# Tuning a nanobody against RaiA

The target is the ribosome-associated translation inhibitor RaiA, from a Gemmatimonadota bacterium.

Target sequence: MKVEIVARHCELDDALREKAESIVDRWPRYDSSASHARLAFDVQGSSHTVDAQVWRDRHEPVAAKGEGGDFRAALDEVDERIRRILRKDKQKRSKHQTEPADFPG

Starting nanobody, numbered sequentially along the chain: QVQLQESGGGLVQPGGSLRLSCAASGSISSIFAMGWYRQAPGKQREPVAISFRGEVMWYAEPVKGRFTISRDNAQNKVYLQMNSLKPEDTAVYYCWLQESDESPRSWGQGTQVTVSS

Folding the sequences together gives this model.
């Protein structure tokens, strides 16, 4: 799986970059259509954020944001949210594939 | 409550261009994503283009290279520039806005685009 890592107002050490890449490589286990991800790391004061966007073959992308007191915490939160979104969306698509989940009737 | 209003739809010949506009108003705390869906007669609704936080753009394969999403953050508007239009692009186009990654999307009423000789 391809990953793009962007750092804004910060620098990422090798260990954090390796952790991020390892997390992203596990996401296709939850939805095998996942093909490319972008992670944007940012810090404002003590608030650390990671924005994740995941592109999928033949499906709209998914996205989530994690926040914490350091980047490891923010990264762990965004991983949990992406895994939950990918799992839920794949299950819904395999059983009831007629319209987006939150599209009004 | 966020309210969305689309404009810019109409009748155009194949090969022509249209620019759709979507204005967001009401109490908006933040904008995580905005985008466009379309529904052709007798077909399922499908995603067209997405802008995540104004930085990341995604396009469905049938429209890549022909459609461009853009955003005016100062006015809370999103645009869909549609070039090289084909009869297959005929649909009602809906804009949507999402305030956070777990919020439901707010939807507009839709604007008709018809590509026909």
């Amino acid at each position: 799986m391809k990953v793009e890592i962007v750092a804004r107002h910060c620098e990422l050490d090798d260990a954090l970059r390796e952790k991020a890449e390892s997390i992203v490589d596990r996401w296709p286990r939850y939805d095998s259509s996942a093909s490319h991800a972008r992670l944007a790391f940012d810090v404002q004061g003590s608030s650390h954020t990671v924005d994740a966007q995941v592109w999928r073959d033949r499906h709209e992308p998914v996205a989530a944001k994690g926040e914490g007191g350091d980047f490891r915490a923010a990264l762990d939160e965004v991983d949990e949210r992406i895994r939950r979104i990918l799992r839920k969306d794949k299950q819904k698509r395999s059983k009831h594939q007629t319209e987006p989940a939150d599209f009004p009737g | 409550q966020v309210q969305l209003q689309e404009s810019g739809g109409g009748l155009v010949q194949p090969g022509g261009s249209l620019r759709l506009s979507c204005a967001a108003s009401g109490s908006i705390s933040s904008i995580f994503a905005m985008g466009w869906y379309r529904q052709a007669p007798g077909k399922q609704r499908e995603p067209v283009a997405i802008s995540f936080r104004g930085e990341v753009m995604w396009y469905a394969e049938p429209v890549k290279g022909r459609f461009t999403i853009s955003r005016d953050n100062a006015q809370n508007k999103v645009y869909l520039q549609m070039n090289s239009l084909k009869p297959e692009d005929t649909a009602v186009y809906y804009c949507w806005l999402q305030e956070s990654d777990e919020s439901p999307r707010s939807w507009g009423q839709g604007t008709q685009v018809t590509v026909s000789s």

Every structure and effect on binding here is a computed estimate, and none has been measured.

## Trial 1: Arg105 to Ser

What does swapping Arg105 to Ser in CDR3 do to the binder's predicted affinity?

Result: It lowers it. Arg105 forms a salt bridge with the target's Glu60, while the serine variant has no reliable modelled position on the target. Serine is short and uncharged, so losing that pairing is a plausible cause. The starting sequence remains the working design.

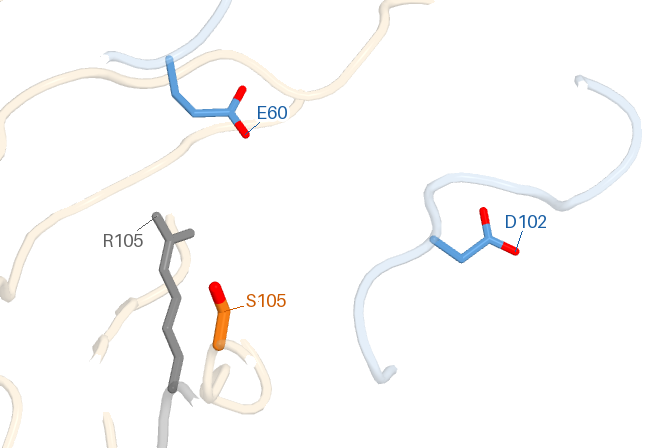
Arg105 to Ser near the target's Glu60 and Asp102, with the old side chain in gray, the new one in orange and target residues in blue. The close-ups each come from a single predicted structure, whose polar contacts are dashed; the discussion ignores those that don't recur across predictions.

## Trial 2: Phe32 to Ile

Is predicted binding worse or better with Phe32 to Ile in CDR1?

Result: Much better. Phenylalanine rests against the target's Ala63 and Ala64, and isoleucine keeps only Ala63. The binder's Asp101 also loses its contacts with the target's Ala64 and Lys65, and its Glu102 loses a salt bridge to Arg81. These losses don't explain the gain, though a smaller hydrophobic group may sit more comfortably here. Ile32 joins the working design.

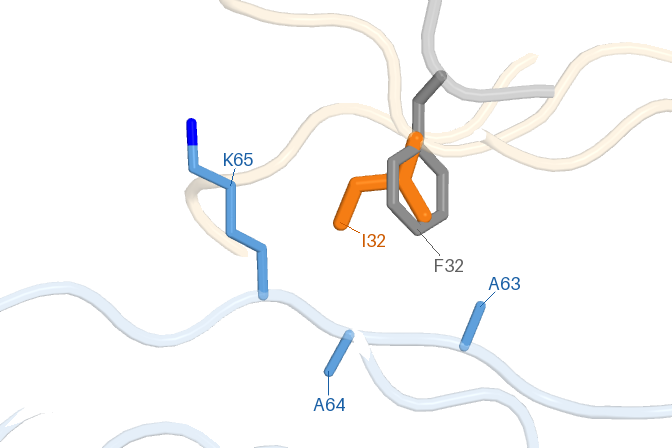
Phe32 to Ile beside the target's Ala63, Ala64 and Lys65.

## Trial 3: Arg53 to Tyr

Is predicted binding diminished in the variant with Arg53 to Tyr in CDR2?

Result: Yes, greatly. Arg53 lies against the target's Asp51 and forms a salt bridge with it, despite the nearby positive charge of the target's Lys65. With tyrosine, the complex cannot be modelled with confidence. The attraction to Asp51 probably outweighs any repulsion from Lys65, and Arg53 stays.

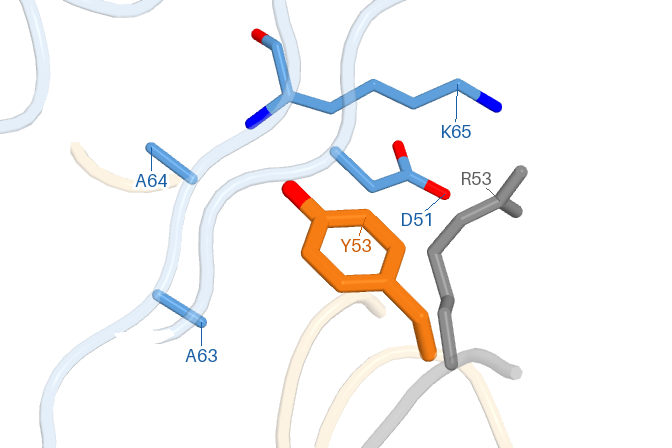
Arg53 to Tyr with the target's Asp51, Ala63, Ala64 and Lys65.

## Trial 4: Ile50 to Leu

Does swapping Ile50 to Leu in CDR2 enhance predicted affinity over the working design?

Result: No, it falls sharply. Ile50 touches the target's Glu60, and the leucine variant finds no convincing way to dock. The side chains are equal in size but branch at different points, which suggests that shape matters here. The swap is dropped.

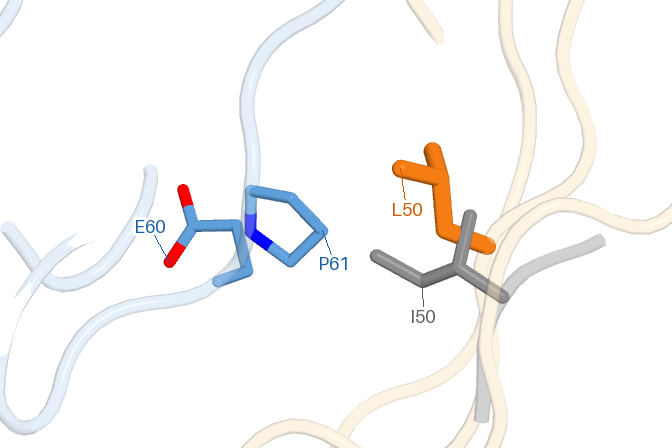
Ile50 to Leu next to the target's Glu60 and Pro61.

## Trial 5: Phe52 to Asn

What does swapping Phe52 to Asn in CDR2 do to predicted affinity?

Result: It lowers it a great deal. The phenyl ring covers the target's Gln53, Pro61 and Ala63, whereas asparagine leaves the binder's placement uncertain. A small polar amide is probably a poor substitute for a broad nonpolar surface against proline and alanine. Phe52 is kept.

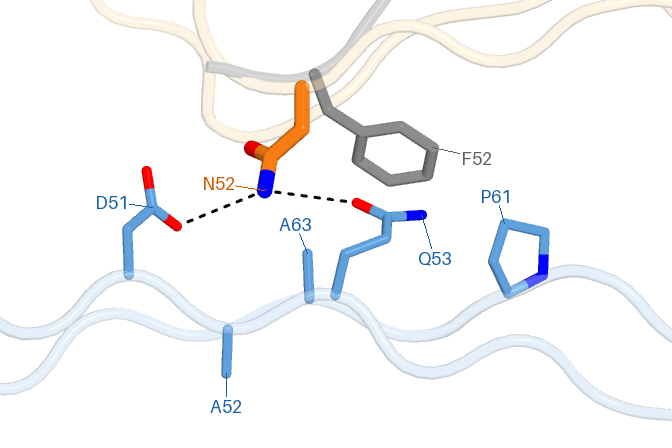
Phe52 to Asn among target residues including Gln53, Pro61 and Ala63.

## Trial 6: Glu102 to Trp

Is modelled binding worse or better with Glu102 to Trp in CDR3?

Result: Far worse. Glu102 makes a salt bridge with Arg84 on a target helix, and no dependable complex emerges with tryptophan. The swap removes a negative charge and adds a bulky ring beside a basic patch, either of which could be responsible. The working design is unchanged.

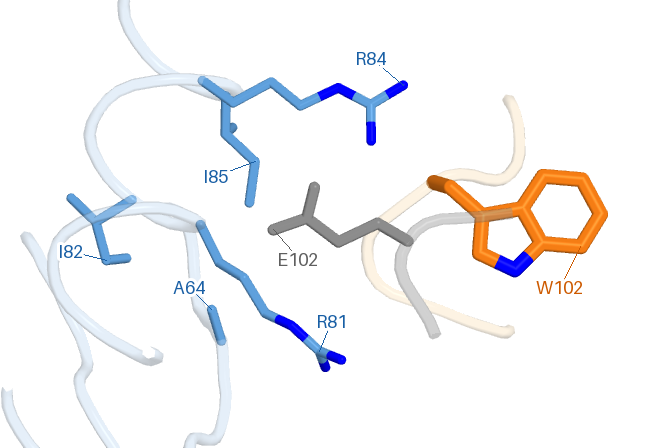
Glu102 to Trp near the target's Arg81, Arg84 and Ile85.

## Trial 7: Ser30 to Asp and Glu102 to Asp

Is predicted binding diminished in the variant with both Ser30 to Asp in CDR1 and Glu102 to Asp in CDR3?

Result: No, it is greatly enhanced. Ser30 only grazes the target's Lys65, but Asp30 forms a salt bridge with it. At binder position 102, glutamate pairs with the target's Arg84 alone, while the shorter aspartate engages Arg81 too. The binder's Tyr37 and Ser100 also gain contact with the target's Phe103 and Lys65, respectively.

Both swaps put an acid against basic residues, a likely source of the gain, but their contributions cannot be separated. Both enter the working design.

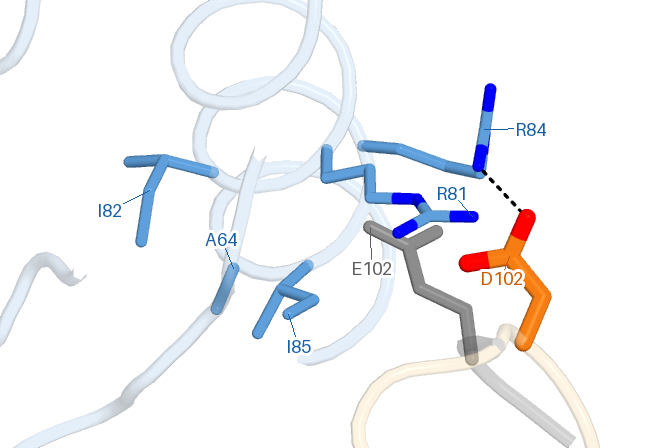
Glu102 to Asp near the target's Arg81, Arg84 and Ile85.

## Trial 8: Trp58 to Ile

Does the variant with Trp58 to Ile in CDR2 show enhanced predicted affinity over the working design?

Result: No, it is much diminished. Trp58 leans on Glu60 and Pro61 in a target loop, and with isoleucine the docking becomes unreliable. Flat rings stack well against proline, and a compact branched chain probably cannot cover the same area. Trp58 stays.

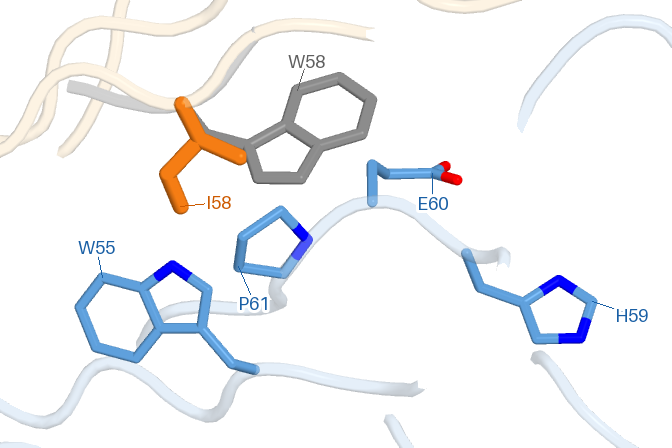
Trp58 to Ile, overlaid on the earlier design's pose, with the target's Trp55, His59, Glu60 and Pro61.

## Trial 9: Trp58 to Tyr

What does swapping Trp58 to Tyr, at the same CDR2 position, do to predicted affinity?

Result: It lowers it steeply. Tyrosine retains an aromatic ring to offer the target's Glu60 and Pro61, yet this variant also lacks a trustworthy placement. Taken with the isoleucine result, this suggests that the site needs the size and shape of tryptophan's fused rings. The swap is set aside.

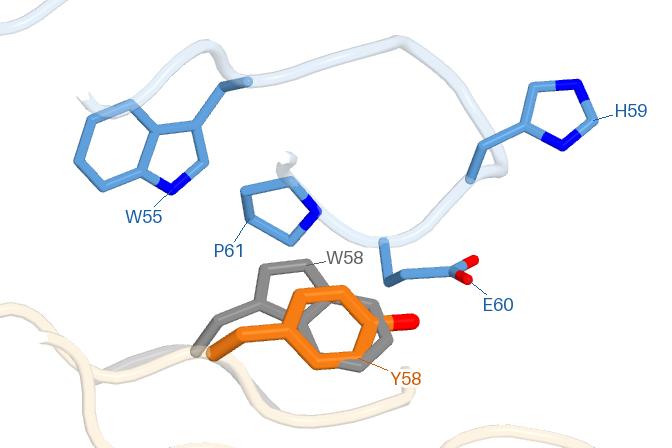
Trp58 to Tyr, overlaid on the earlier design's pose, with the target's Trp55, His59, Glu60 and Pro61.

## Trial 10: Phe52 to Tyr and Ser100 to Trp

Is predicted binding worse or better with Phe52 to Tyr in CDR2 together with Ser100 to Trp in CDR3?

Result: Much worse. Tyr52 keeps phenylalanine's contacts with the target's Gln53 and Ala63, loses Pro61, and now touches and hydrogen-bonds to Asp51. Trp100 retains serine's backbone hydrogen bond to the target's Arg81, but its side chain lies against that arginine instead of Lys65. The binder's Tyr94 gains contact with the target's Phe103.

The added bulk may disturb the fit, though neither swap can be blamed individually. Neither is carried forward.

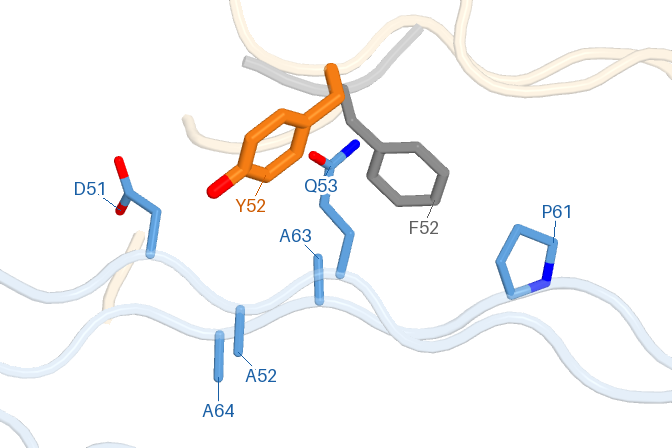
Phe52 to Tyr among target residues including Asp51, Gln53, Pro61 and Ala63.

## Trial 11: Ser100 to Arg

Is modelled binding diminished in the variant with Ser100 to Arg in CDR3?

Result: Yes, it is. Arginine preserves serine's contact with the target's Lys65 and its backbone hydrogen bond to Arg81, and adds salt bridges to Glu67 and Glu77. It also brings positive charge close to Arg81. Elsewhere, the binder's Ile32 reaches the target's Lys65, while Tyr37 loses Phe103. Crowding or repulsion may outweigh the new salt bridges, and Ser100 remains.

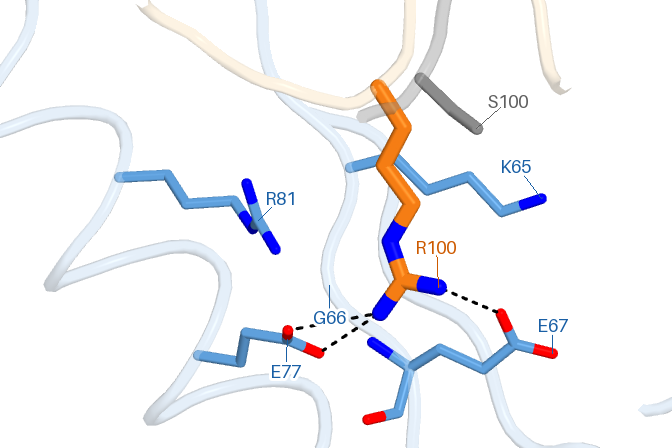
Ser100 to Arg with the target's Lys65, Glu67, Glu77 and Arg81.

## Trial 12: Ser100 to Thr

Does swapping Ser100 to Thr in CDR3 enhance predicted affinity over the working design?

Result: No, it diminishes it. Threonine holds neither of serine's contacts, with the target's Lys65 or Arg81. The binder's Asp101 picks up Ala64 and a salt bridge to Arg81, but its Gln98 loses a hydrogen bond to the Ala63 backbone, and Tyr37 loses Phe103. Even an extra methyl group seems to rearrange the loop. Serine is kept, and its small size may be why it beats both threonine and arginine.

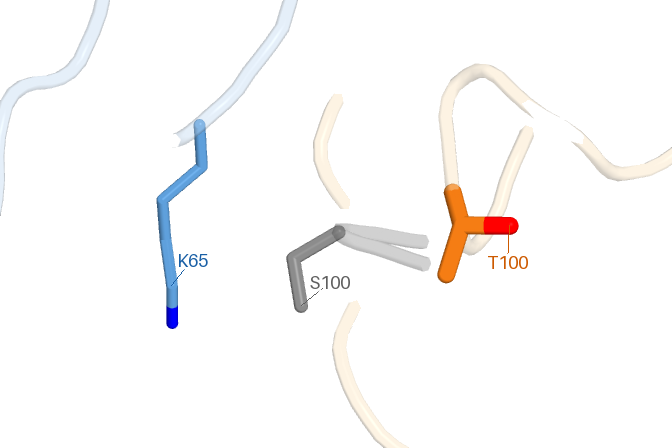
Ser100 to Thr beside the target's Lys65.

## Trial 13: Asp101 to Gly

What does swapping Asp101 to Gly in CDR3 do to predicted affinity?

Result: It raises it. Aspartate and glycine both just brush the target's Arg81, so the contact changes lie elsewhere. The binder's Ile32 gains the target's Lys65, Tyr37 shifts its packing from Phe103 to Glu60, and Arg45 forms a salt bridge with Glu99, while Ile50 loosens from Glu60. Glycine's flexible backbone may let the loop settle more easily. Gly101 joins the working design.

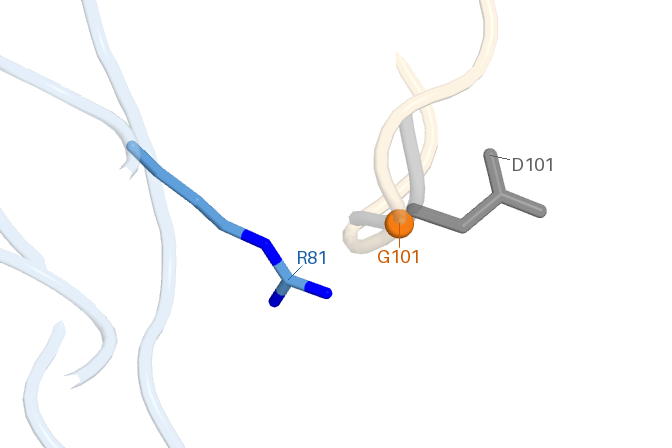
Asp101 to Gly near the target's Arg81.

## Trial 14: Ile50 to Phe

Is predicted binding worse or better with Ile50 to Phe in CDR2?

Result: Far worse. Ile50 now only skims the target's Glu60 and Pro61, whereas phenylalanine presses against Pro61. The binder's Arg45 gains a backbone hydrogen bond to the target's Thr98, but Gln44 loses that residue and Ile32 loses Lys65. Since leucine also does badly, isoleucine's particular shape may support the surrounding fit. Ile50 stays.

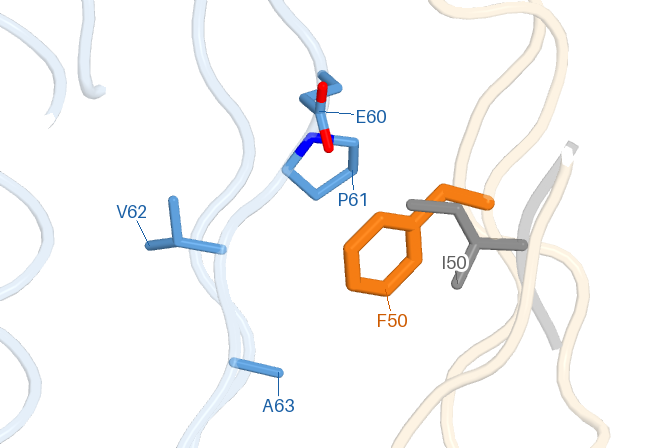
Ile50 to Phe alongside the target's Glu60, Pro61, Val62 and Ala63.

## Trial 15: Asp102 to Pro

Is predicted binding diminished when the binder's Asp102, in CDR3, is swapped to Pro?

Result: Yes, diminished. Aspartate's salt bridges to the target's Arg81 and Arg84 give way to a faint touch on Arg81. The binder's Ile50 regains the target's Glu60, but Tyr37 loses packing against Glu60 and Pro100, and Gln44 loses Thr98. As with tryptophan, the missing negative charge is a likely cause, and proline may also constrain the loop. Aspartate is retained.

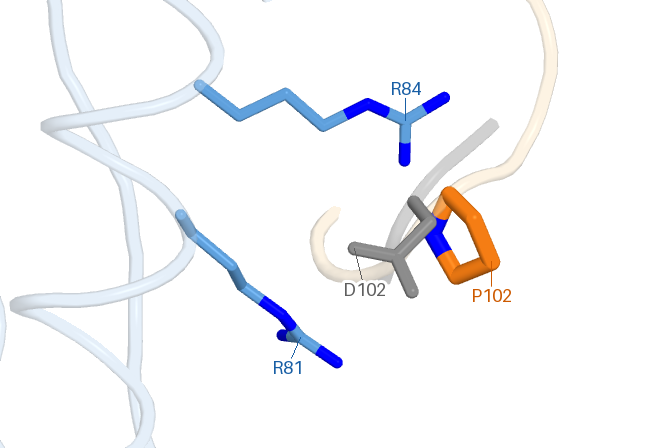
The binder's Asp102 to Pro opposite the target's Arg81 and Arg84.

## Trial 16: Gln98 to Phe

Does the variant with Gln98 to Phe in CDR3 show enhanced predicted affinity over the working design?

Result: No, it is greatly reduced. Gln98 hydrogen-bonds to the backbone of the target's Ala63, and the phenylalanine variant yields no credible docked arrangement. A phenyl ring cannot make that bond and may be too bulky for the space. The swap is discarded.

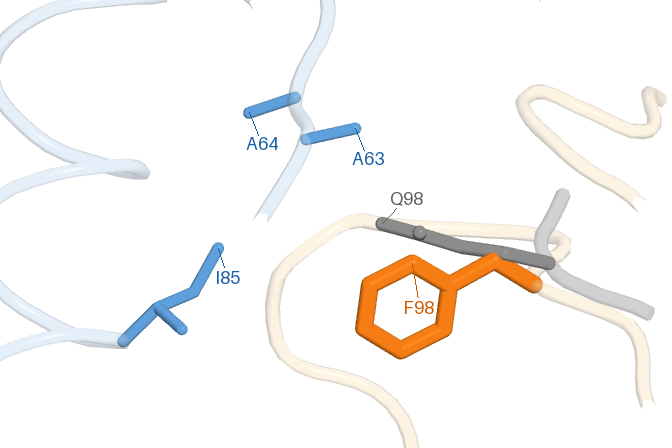
Gln98 to Phe with the target's Ala63, Ala64 and Ile85.

## Trial 17: Pro104 to Arg

What does swapping Pro104 to Arg in CDR3 do to modelled affinity?

Result: It lowers it. Proline makes only glancing contact with the target's Asp102, and arginine finds no lasting partner despite that nearby acid. The binder's Ile50 regains the target's Glu60, but Tyr37, Gln44 and Arg45 lose Pro100, Thr98 and Glu99, respectively. Proline's rigidity may help hold CDR3 in shape, and it stays.

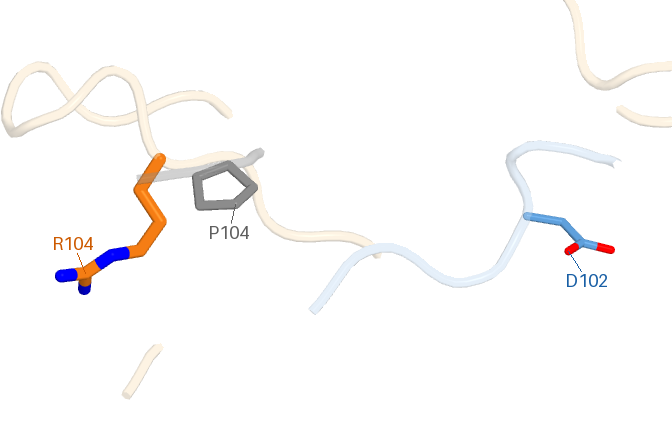
Pro104 to Arg near the target's Asp102.

## Trial 18: Trp96 to Arg

Is predicted binding worse or better with Trp96 to Arg in CDR3?

Result: Worse. Trp96 sits at the fringe of the target's Glu60, and arginine forms no stable contact there or elsewhere on the target. The binder's Ile50 regains Glu60, but Tyr37 loses its hydrogen bond to Glu60 and its packing against Glu60 and Pro100. The tryptophan may work mainly by bracing its neighbors. It remains in the working design.

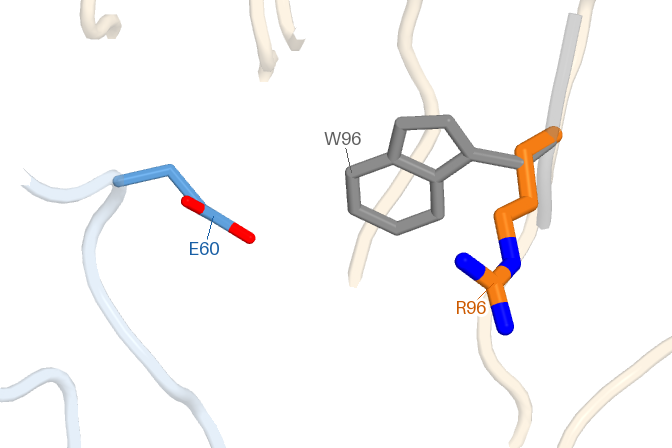
Trp96 to Arg beside the target's Glu60.

## Trial 19: Val56 to Tyr

Is predicted binding diminished in the variant with Val56 to Tyr in CDR2?

Result: Yes, severely. Valine nestles against the target's Arg38 and Trp55, while tyrosine keeps only Arg38. The binder's Ile50 regains the target's Glu60, but Tyr37 loses packing against Glu60 and Pro100, and Gln44 loses Thr98. The larger ring probably fits this spot poorly and shifts the binder. Val56 is kept.

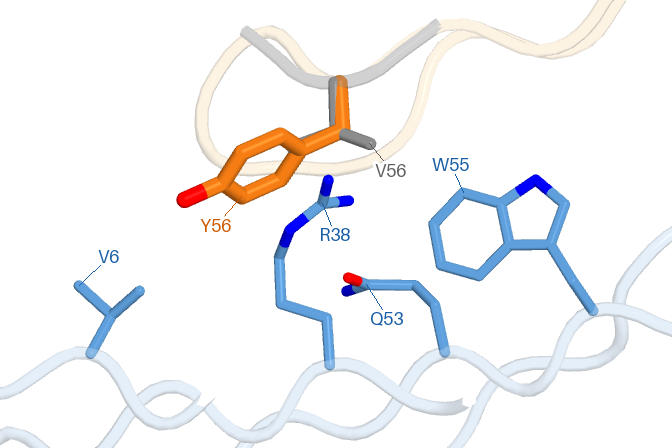
Val56 to Tyr with the target's Val6, Arg38, Gln53 and Trp55.

## What RaiA wants from a binder

The best design is the one from trial 13, carrying Ser30 to Asp, Phe32 to Ile, Asp101 to Gly and Glu102 to Asp. It is predicted to bind far better than the starting nanobody, with a confidently modelled interface.

Final sequence: QVQLQESGGGLVQPGGSLRLSCAASGSISDIIAMGWYRQAPGKQREPVAISFRGEVMWYAEPVKGRFTISRDNAQNKVYLQMNSLKPEDTAVYYCWLQESGDSPRSWGQGTQVTVSS

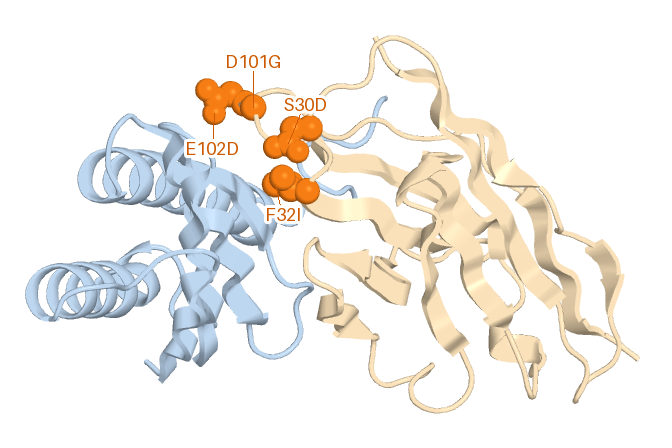
The final complex, with the target in pale blue, the binder in pale orange and side chains that differ from the start as orange spheres.

The predictions favor well-placed complementary charges. Binder Asp30 faces the target's Lys65 and binder Asp102 faces Arg81 and Arg84, although these aspartates were only introduced together. Binder Arg53 pairs with the target's Asp51, and Arg105 with the target's Glu60 and Asp102.

Across the target's strands and adjoining loop, they favor closely fitted hydrophobic side chains: Ile32 against Ala63 to Lys65, Phe52 over Gln53, Pro61 and Ala63, Val56 against Arg38 and Trp55, and Trp58 on Glu60 and Pro61. In CDR3, they favor Gln98 for its hydrogen bond to the target's backbone, a small serine at 100 and glycine at 101. The framework residues Tyr37, Gln44, Arg45, Tyr94 and Trp107 meet the target's tail from Thr98 to Pro104, but none was varied.

The predictions argue against removing the paired charges, shrinking the rings at binder positions 52 and 58, or adding bulk at 50, 56, 98 and 100. They also discourage replacing Ile50, Trp96 or Pro104 just because their contacts look slight, or adding an arginine simply because a target acid lies nearby.